Student: The target is an abasic site processing protein from Spirochaetota: MCFSMTLTNFIDYAEKHYNQINLISEALLKPHYYINAFTNPLHPVVIRQENEEILTLLQWGLIPAWTPNKTKAEELKLMTLNARAETLLEKPSFKESFKKRRCLIPADGFFEWREYNGKKYPYYITLKSKRTFSFAGIWDLWTDPETGEEIKTFSLITTEANKIMEQIHNTKKRMPVILNCENEKEWMLLGNKELLRPYDENDMTAYTISKDITKKGIDLDSPEIIRQFDYEELPEFNP

The starting binder is this nanobody: QVQLQESGGGLVQAGGSLRLSCAASGNISSDYISGWYRQAPGKEREFVAAIAFFDFTRYADSVKGRFTISRDNAKNTVYLQMNSLKPEDTAVYYCASDDFEYWGQGTQVTVSS

Folding the sequences together gives this model.
């Protein structure tokens, strides 16, 4: 499951999507070296509204529009961080958003953990061919019935792991859905479920990073988070 | 398939403590979200606590400071330590794992006044 990612060069992403951008706070455009789903963070997301694609802030952790109150909304946000491509149409939380409210989630890398001899080893994963890319997502708009506050929220779509990711995420063998530039428009407009397939492992790069990322007091807003750190005990991947 | 089995429920007086356990039959790693929900008679199931990767925790407001969620990955077990129990904590307690894909059958907790 993908619960953490980076967006360290938002300007690179914005330049590739310049016809789709509404300006957002410059404070949210600074490099982010560890975006943690469990905090339900605000993140720039490309959505389609009124026949336009716009880049705006959404909260990670989808709150379905039918959610009856804030207490239930807070509970659902933990259950909706990821949406499995295989079951999108079966889940009450996801099916309407899949049909009507698809999105692109900007990133330039993500994290996964490899289990080996009872220990967990963190990897940072990026693409070879491009600095920034889009995850496939779905979104919804929830209105708090007590306050009238409107909250836009998203879920990140996952799929089965490819050959490299099944060796990294070896416990669950899942990966986020990454879209090539050609598929972004088709996803947003048509929602072709065939696009929700594992990305080409030959265009992926992964390396280990320090286990210290999990320690209390670590500055998660530091480029040191994604610095390579080798572990001699780890076996190499099979081709 | 993960199969979940809750244990540790029972009858306790108000102010008392119980520790619930949720044992998993499959190999569950610490990269799953696991949690506890409860359902009192005639009420909807409600959230109690969750534990996620890196041991991030979240609690319902009604149990903050009284309940503690934890897990032991070597034993594939999630725990709920319930202290300072109140009659309104009376419910069937369910554990969930694998990002809420799998649910146990529940264990009864009854708090007498």
């Amino acid at each position: 499951m993908c619960f953490s990612m980076t967006l360290t060069n938002f300007i690179d992403y914005a330049e590739k999507h310049y016809n789709q951008i509404n300006l957002i706070s410059e404070a949210l455009l600074k490099p982010h070296y560890y975006i943690n789903a469990f905090t339900n963070p605000l993140h720039p997301v490309v959505i389609r509204q009124e026949n336009e694609e716009i880049l705006t802030l959404l909260q990670w952790g989808l709150i379905p529009a039918w959610t009856p109150n804030k207490t239930k909304a807070e509970e659902l946000k933990l259950m909706t961080l990821n949406a499995r491509a295989e079951t999108l149409l079966e889940k009450p939380s996801f099916k309407e958003s899949f049909k009507k409210r698809r999105c692109l989630i900007p990133a330039d890398g993500f994290f996964e953990w490899r289990e080996y001899n009872g220990k967990k080893y963190p990897y940072y994963i990026t693409l070879k061919s491009k600095r920034t890319f889009s995850f496939a997502g779905i979104w919804d708009l929830w209105t708090d019935p007590e306050t009238g506050e409107e909250i836009k929220t998203f879920s990140l779509i996952t799929t089965e792991a490819n050959k490299i990711m099944e060796q990294i995420h070896n416990t669950k063998k899942r990966m986020p859905v990454i879209l090539n530039c050609e598929n972004e428009k088709e996803w947003m407009l048509l929602g072709n479920k065939e696009l929700l397939r594992p990305y080409d492992e030959n265009d992926m790069t992964a390396y280990t990073i320090s286990k210290d990322i999990t320690k209390k007091g670590i500055d998660l807003d530091s480029p040191e988070i994604i610095r390579q750190f080798d572990y001699e005990e780890l076996p190499e991947f099979n081709p | 398939q993960v199969q979940l089995q809750e244990s540790g429920g029972g009858l306790v007086q108000a102010g008392g403590s119980l520790r619930l356990s949720c044992a998993a039959s499959g190999n569950i790693s610490s990269d799953y979200i696991s949690g506890w929900y409860r359902q009192a008679p005639g009420k909807e199931r409600e959230f109690v606590a969750a534990i996620a990767f890196f041991d991030f925790t979240r609690y319902a407001d009604s149990v903050k400071g009284r309940f503690t969620i934890s897990r032991d990955n070597a034993k594939n077990t999630v725990y709920l330590q319930m202290n300072s129990l109140k009659p309104e904590d009376t419910a069937v307690y369910y554990c969930a794992s694998d990002d809420f894909e799998y649910w146990g059958q529940g264990t009864q907790v009854t708090v007498s006044s």

How does it sit?

Tutor: All the structures and outcomes here are predicted, not measured. Numbering runs sequentially along each chain, not by an antibody scheme. The binder's I33 in CDR1 and A52, F53 and F56 in CDR2 surround target F38. Framework F47 and CDR3's F100 cover target L78, while binder D31 and D98 form salt bridges with target K120 and K172, respectively.

Student: What does F53Q+R58G do?

Tutor: In CDR2, F53 rests against target F38 and W113, while R58 hydrogen-bonds to target N40 and touches L78. Computed binding goes down sharply, and no reliable pose emerges. Either lost side chain could be responsible.

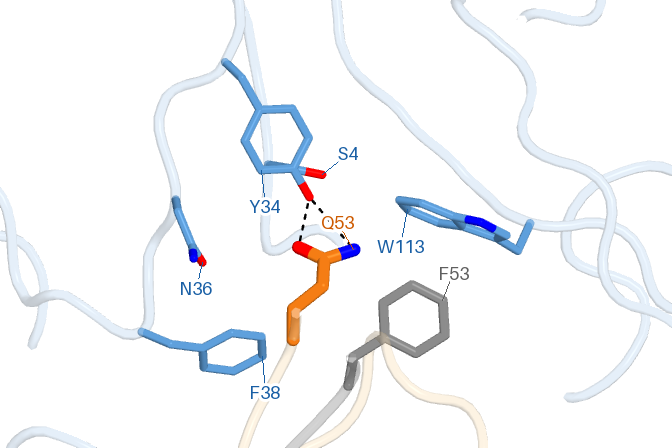
F53Q near target F38 and W113, with the old side chain gray, the new one orange and target residues blue. Only one of the repeated predictions is pictured each time, with dashes for its possible hydrogen bonds; the text follows the consensus of the predictions, so the two can differ.

Student: And A52D+F54I?

Tutor: Also in CDR2, A52 touches target F38, and F54 lies against Y34, W113 and T214. Computed binding goes up greatly, making this variant the incumbent, the design to build on. D52 keeps F38 and hydrogen-bonds to target N36, while I54 retains Y34 and T214. Binder F56 gains target T39 and L220, and binder W103 gains M79. The added bond and resettled packing may both help.

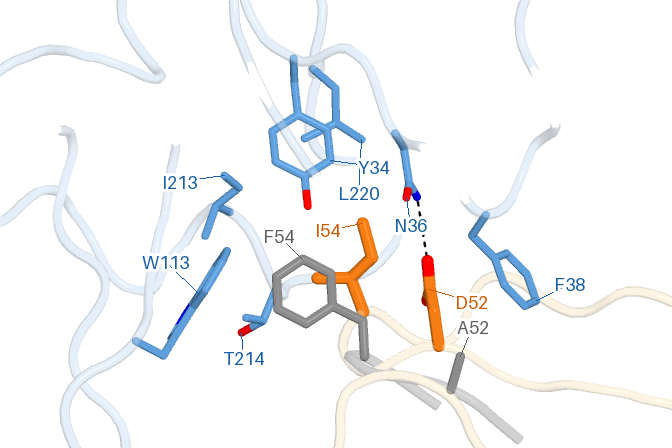
A52D and F54I among target Y34, N36, F38 and T214.

Student: What about S29R+T57R?

Tutor: CDR1's S29 has a backbone hydrogen bond to target K120 and touches T171; CDR2's T57 grazes F38. Computed binding holds about level, so the incumbent stays. R29 only brushes K120, and R57 sits near the similarly positive target K216, so neither arginine seems to find a useful partner.

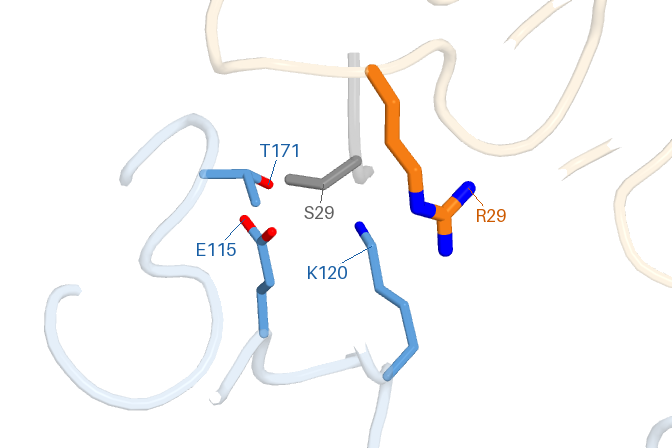
S29R with target E115, K120 and T171.

Student: How does D52R+F53G fare?

Tutor: D52 contacts target N36 and F38, and F53 now lies on W113 and T214. There is little change in computed binding, and the incumbent remains. R52 hydrogen-bonds to target S4, N36 and the F3 backbone, while G53 has no lasting contact and binder I54 loses its packing. Arginine's reach, along with new CDR1 contacts, may offset those losses.

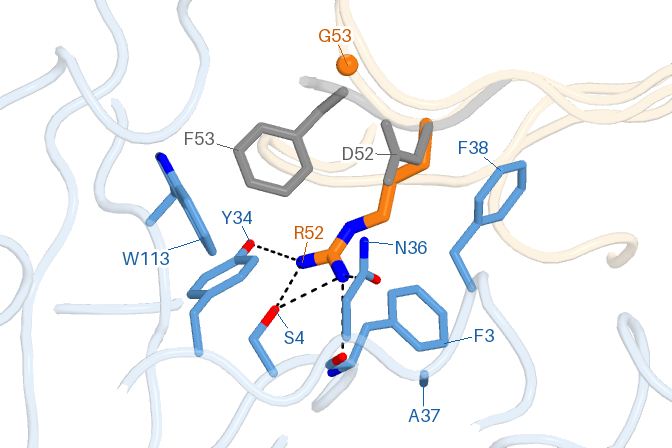
D52R and F53G with target F3, S4, N36, F38 and W113.

Student: What happens with S30I+Y32W+I33K in CDR1?

Tutor: S30 skims target K120, H169 and T171. Y32 meets target F3 and W113 and hydrogen-bonds to E112, and I33 sits against F3 and F38. Computed binding goes far down. I30 has no stable partner, W32 shifts to target M1 and H169, and K33 keeps F38 and bonds to the L78 backbone but loses F3. Displacing the ring or putting charge among hydrophobic residues could be costly.

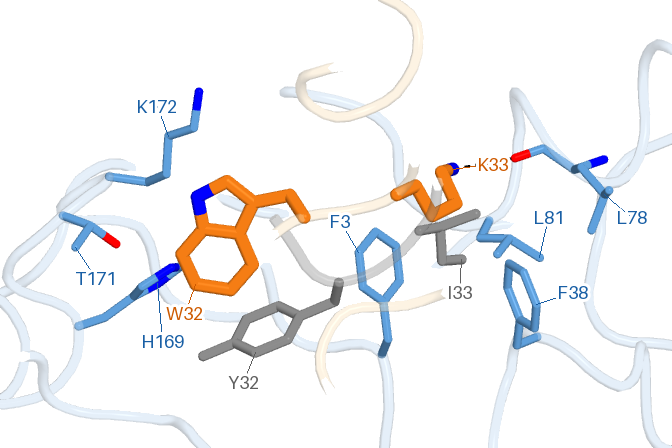
Y32W and I33K near target F3, F38, L78 and H169.

Student: And F53S+R58I?

Tutor: F53 covers target W113 and T214. R58 lies on target F38, hydrogen-bonds to its backbone and to N40, and pairs with E74, though K77 is close. This variant takes computed binding down steeply. S53 hardly reaches W113, and I58 touches F38 and L78 without the polar bonds, suggesting that greasy contact cannot make up for the losses.

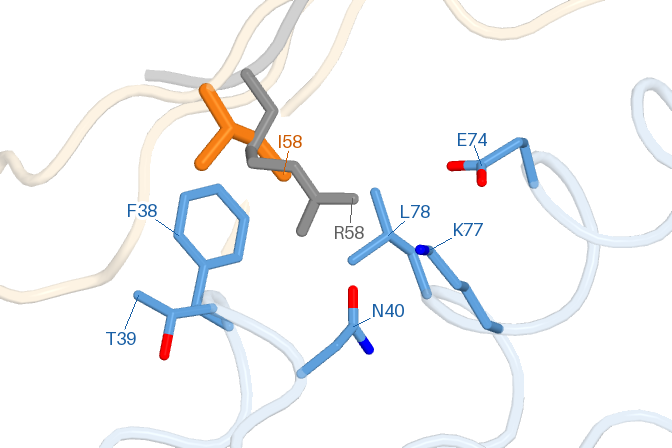
R58I beside target F38, N40, E74 and L78.

Student: What of D52L+T57E+R58S?

Tutor: D52 bonds to target N36, T57 grazes F38, and R58 engages F38, N40 and E74. Computed binding goes down heavily, with no trustworthy pose to inspect. Removing the hydrogen bonds of both D52 and R58 is a plausible cause.

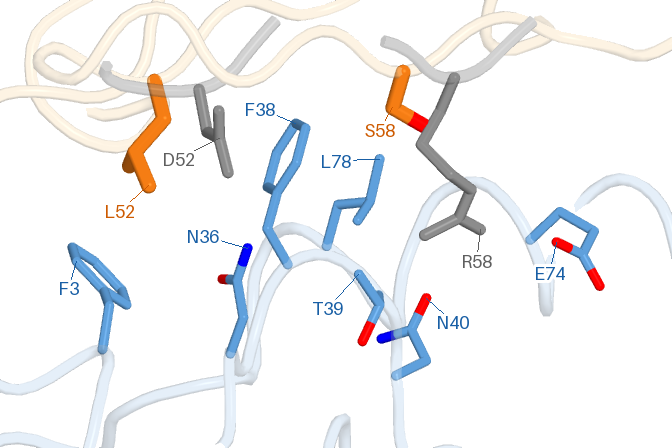
D52L and R58S with target N36, F38, N40 and E74.

Student: How about I33A+R58G?

Tutor: Both residues touch target F38, with I33 also reaching F3 and R58 reaching N40 and E74. Down goes computed binding, by a wide margin, and the binder's placement is uncertain. Such small replacements probably leave F38 poorly covered.

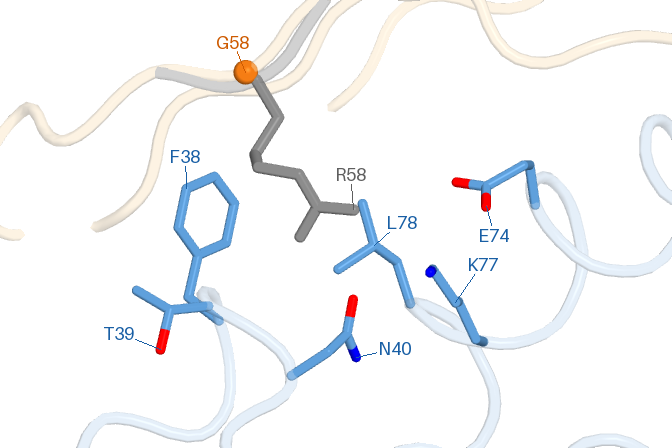
R58G, laid onto the incumbent's pose, near target F38, N40 and E74.

Student: And I33K+I54A+D99Q?

Tutor: I33 contacts target F3 and F38, I54 contacts Y34 and T214, and CDR3's D99 touches F3. Computed binding again goes far down, without a dependable pose. Every variant replacing I33 has done badly, which suggests hydrophobic bulk matters there, although other changes always accompany it.

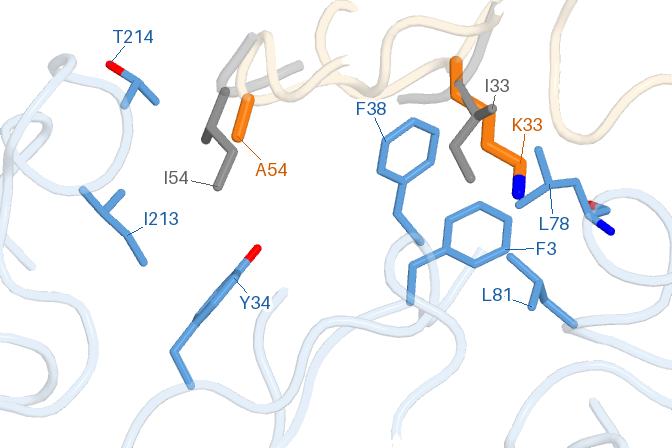
I33K and I54A, laid onto the incumbent's pose, with target F3, Y34, F38 and T214.

Student: What does I54L+F100M do?

Tutor: I54 rests on target Y34 and T214, and CDR3's F100 on the helix residues L78 and M79. Computed binding is essentially unchanged, so neither change is kept. Both replacements retain those partners, so these patches appear to accept more than one hydrophobic shape.

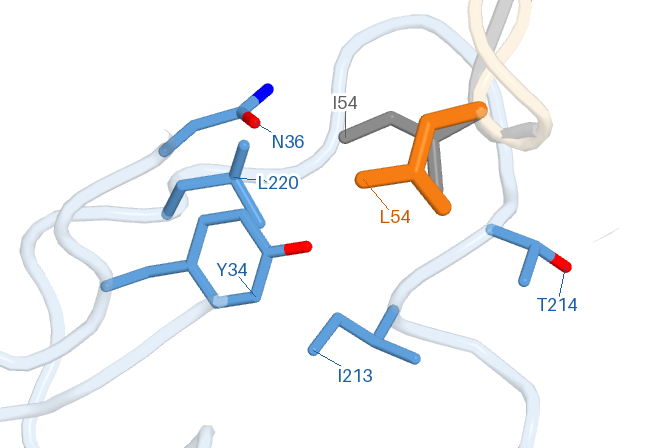
I54L beside target Y34 and T214.

Student: What about S29T+I51L+F56L?

Tutor: S29 contacts target K120 and T171. In CDR2, I51 brushes target F38, and F56 spans F38, T39 and L220. Computed binding goes up, and this becomes the incumbent. T29 and L51 behave like their predecessors, L56 keeps only F38, and binder I54 loses Y34. The contacts don't explain the gain.

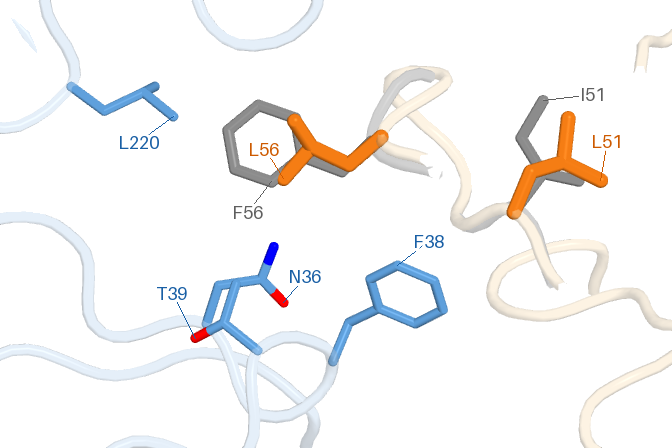
F56L and I51L with target F38, T39 and L220.

Student: And D31G+E101D?

Tutor: CDR1's D31 now only grazes target K120, while CDR3's E101 forms a salt bridge with K172. The pair sends computed binding up, and both changes join the incumbent. G31 makes no lasting contact, and D101 keeps the bridge. Binder S30 and D98 gain backbone hydrogen bonds to K120 and K172, respectively, and framework E46 meets target T71. Glycine's flexibility or the shorter acid may let the loops settle closer.

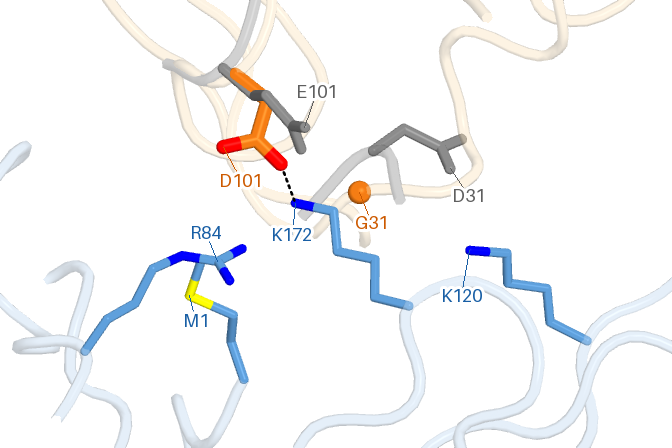
D31G and E101D with target K120 and K172.

Student: How does G31I+R58I fare?

Tutor: G31 has no regular partner, while R58 hydrogen-bonds to target N40 and the F38 backbone. Computed binding goes down sharply, leaving no credible pose. That fits the other R58 replacements, though bulk at 31 could also hurt.

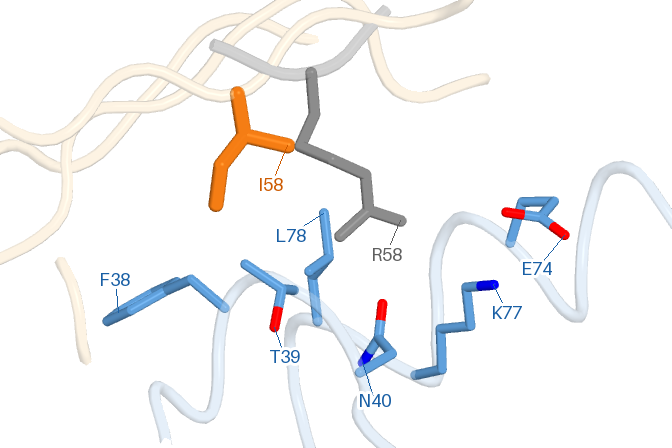
R58I near target F38, N40 and K77.

Student: What of N27Q+S30Y?

Tutor: In CDR1, N27 has no persistent contact, and S30 has its backbone bond to target K120. Computed binding goes down. Q27 stays unengaged and Y30 merely skims K120, while binder Y32 trades packing against target W113 for a hydrogen bond to H169. The larger residue at 30 may shift the loop.

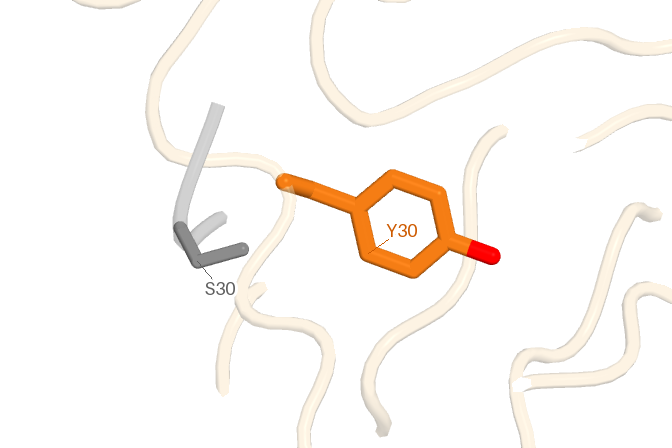
S30Y, with the old binder laid onto the new pose and no target residue close enough to draw.

Student: And L56F+D101E?

Tutor: L56 touches target F38, and D101 pairs with K172. Restoring the earlier residues brings computed binding down. F56 regains target L220 and E101 keeps the bridge, but binder S30, E44 and E46 lose their links to target K120, K72 and T71, respectively. Larger side chains may nudge the binder away from contacts elsewhere, though their separate effects are unknown.

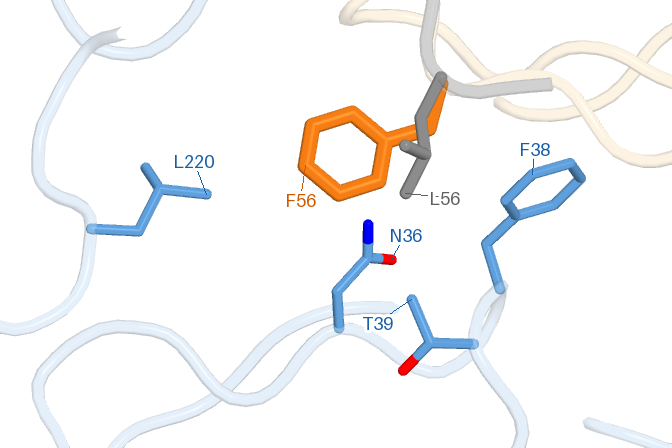
L56F with target F38, T39 and L220.

Student: What happens with R58H+D101R?

Tutor: R58 holds target F38 and N40, and D101 pairs with K172. Computed binding goes a long way down, and the pose is unresolved. Histidine probably lacks arginine's reach, and R101 would be expected to repel K172. The incumbent stays.

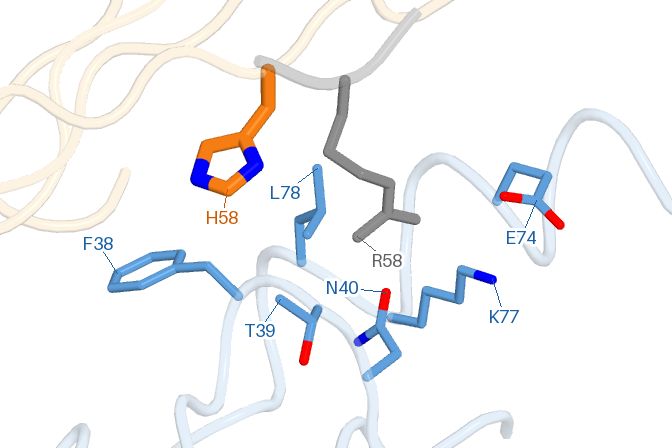
R58H beside target F38, N40 and K77.

Student: Which design comes out best?

Tutor: The one carrying S29T+D31G+I51L+A52D+F54I+F56L+E101D, with a confidently modelled interface and computed binding far above the start: QVQLQESGGGLVQAGGSLRLSCAASGNITSGYISGWYRQAPGKEREFVAALDFIDLTRYADSVKGRFTISRDNAKNTVYLQMNSLKPEDTAVYYCASDDFDYWGQGTQVTVSS

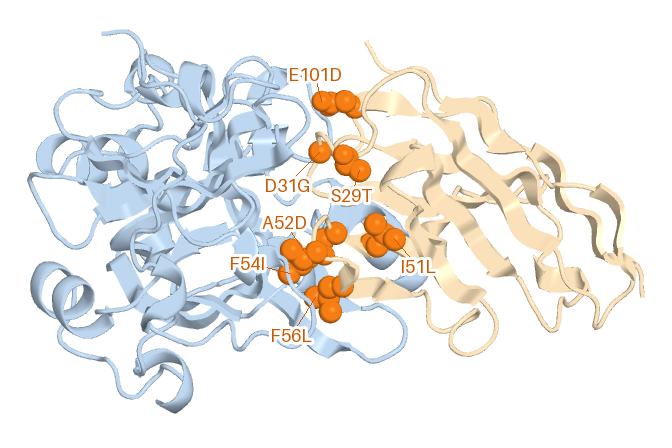
The whole final complex, with the target pale blue, the binder pale orange and side chains that differ from the start as orange spheres.

Student: So what does this target want from a binder?

Tutor: The predictions favor surrounding target F38 with hydrophobic side chains at binder 33 and 56, a hydrogen-bonding partner for target N36 at 52, and arginine at 58 to reach N40 and the F38 backbone. Around that core, they favor binder Y32 against target F3 and W113, an aliphatic residue at 54 against T214, and a hydrophobic one at 100 against L78 and M79. Aspartates at binder 98, 99 and 101 suit target K172, and small residues at 30 and 31 seem to help the backbone approach K120.

They argue against replacing R58, shrinking or charging I33, enlarging 30 or 31, and making 101 positive. Losing F53 is tolerated only alongside D52R. Since every variant combines changes, each preference for a single position remains an inference.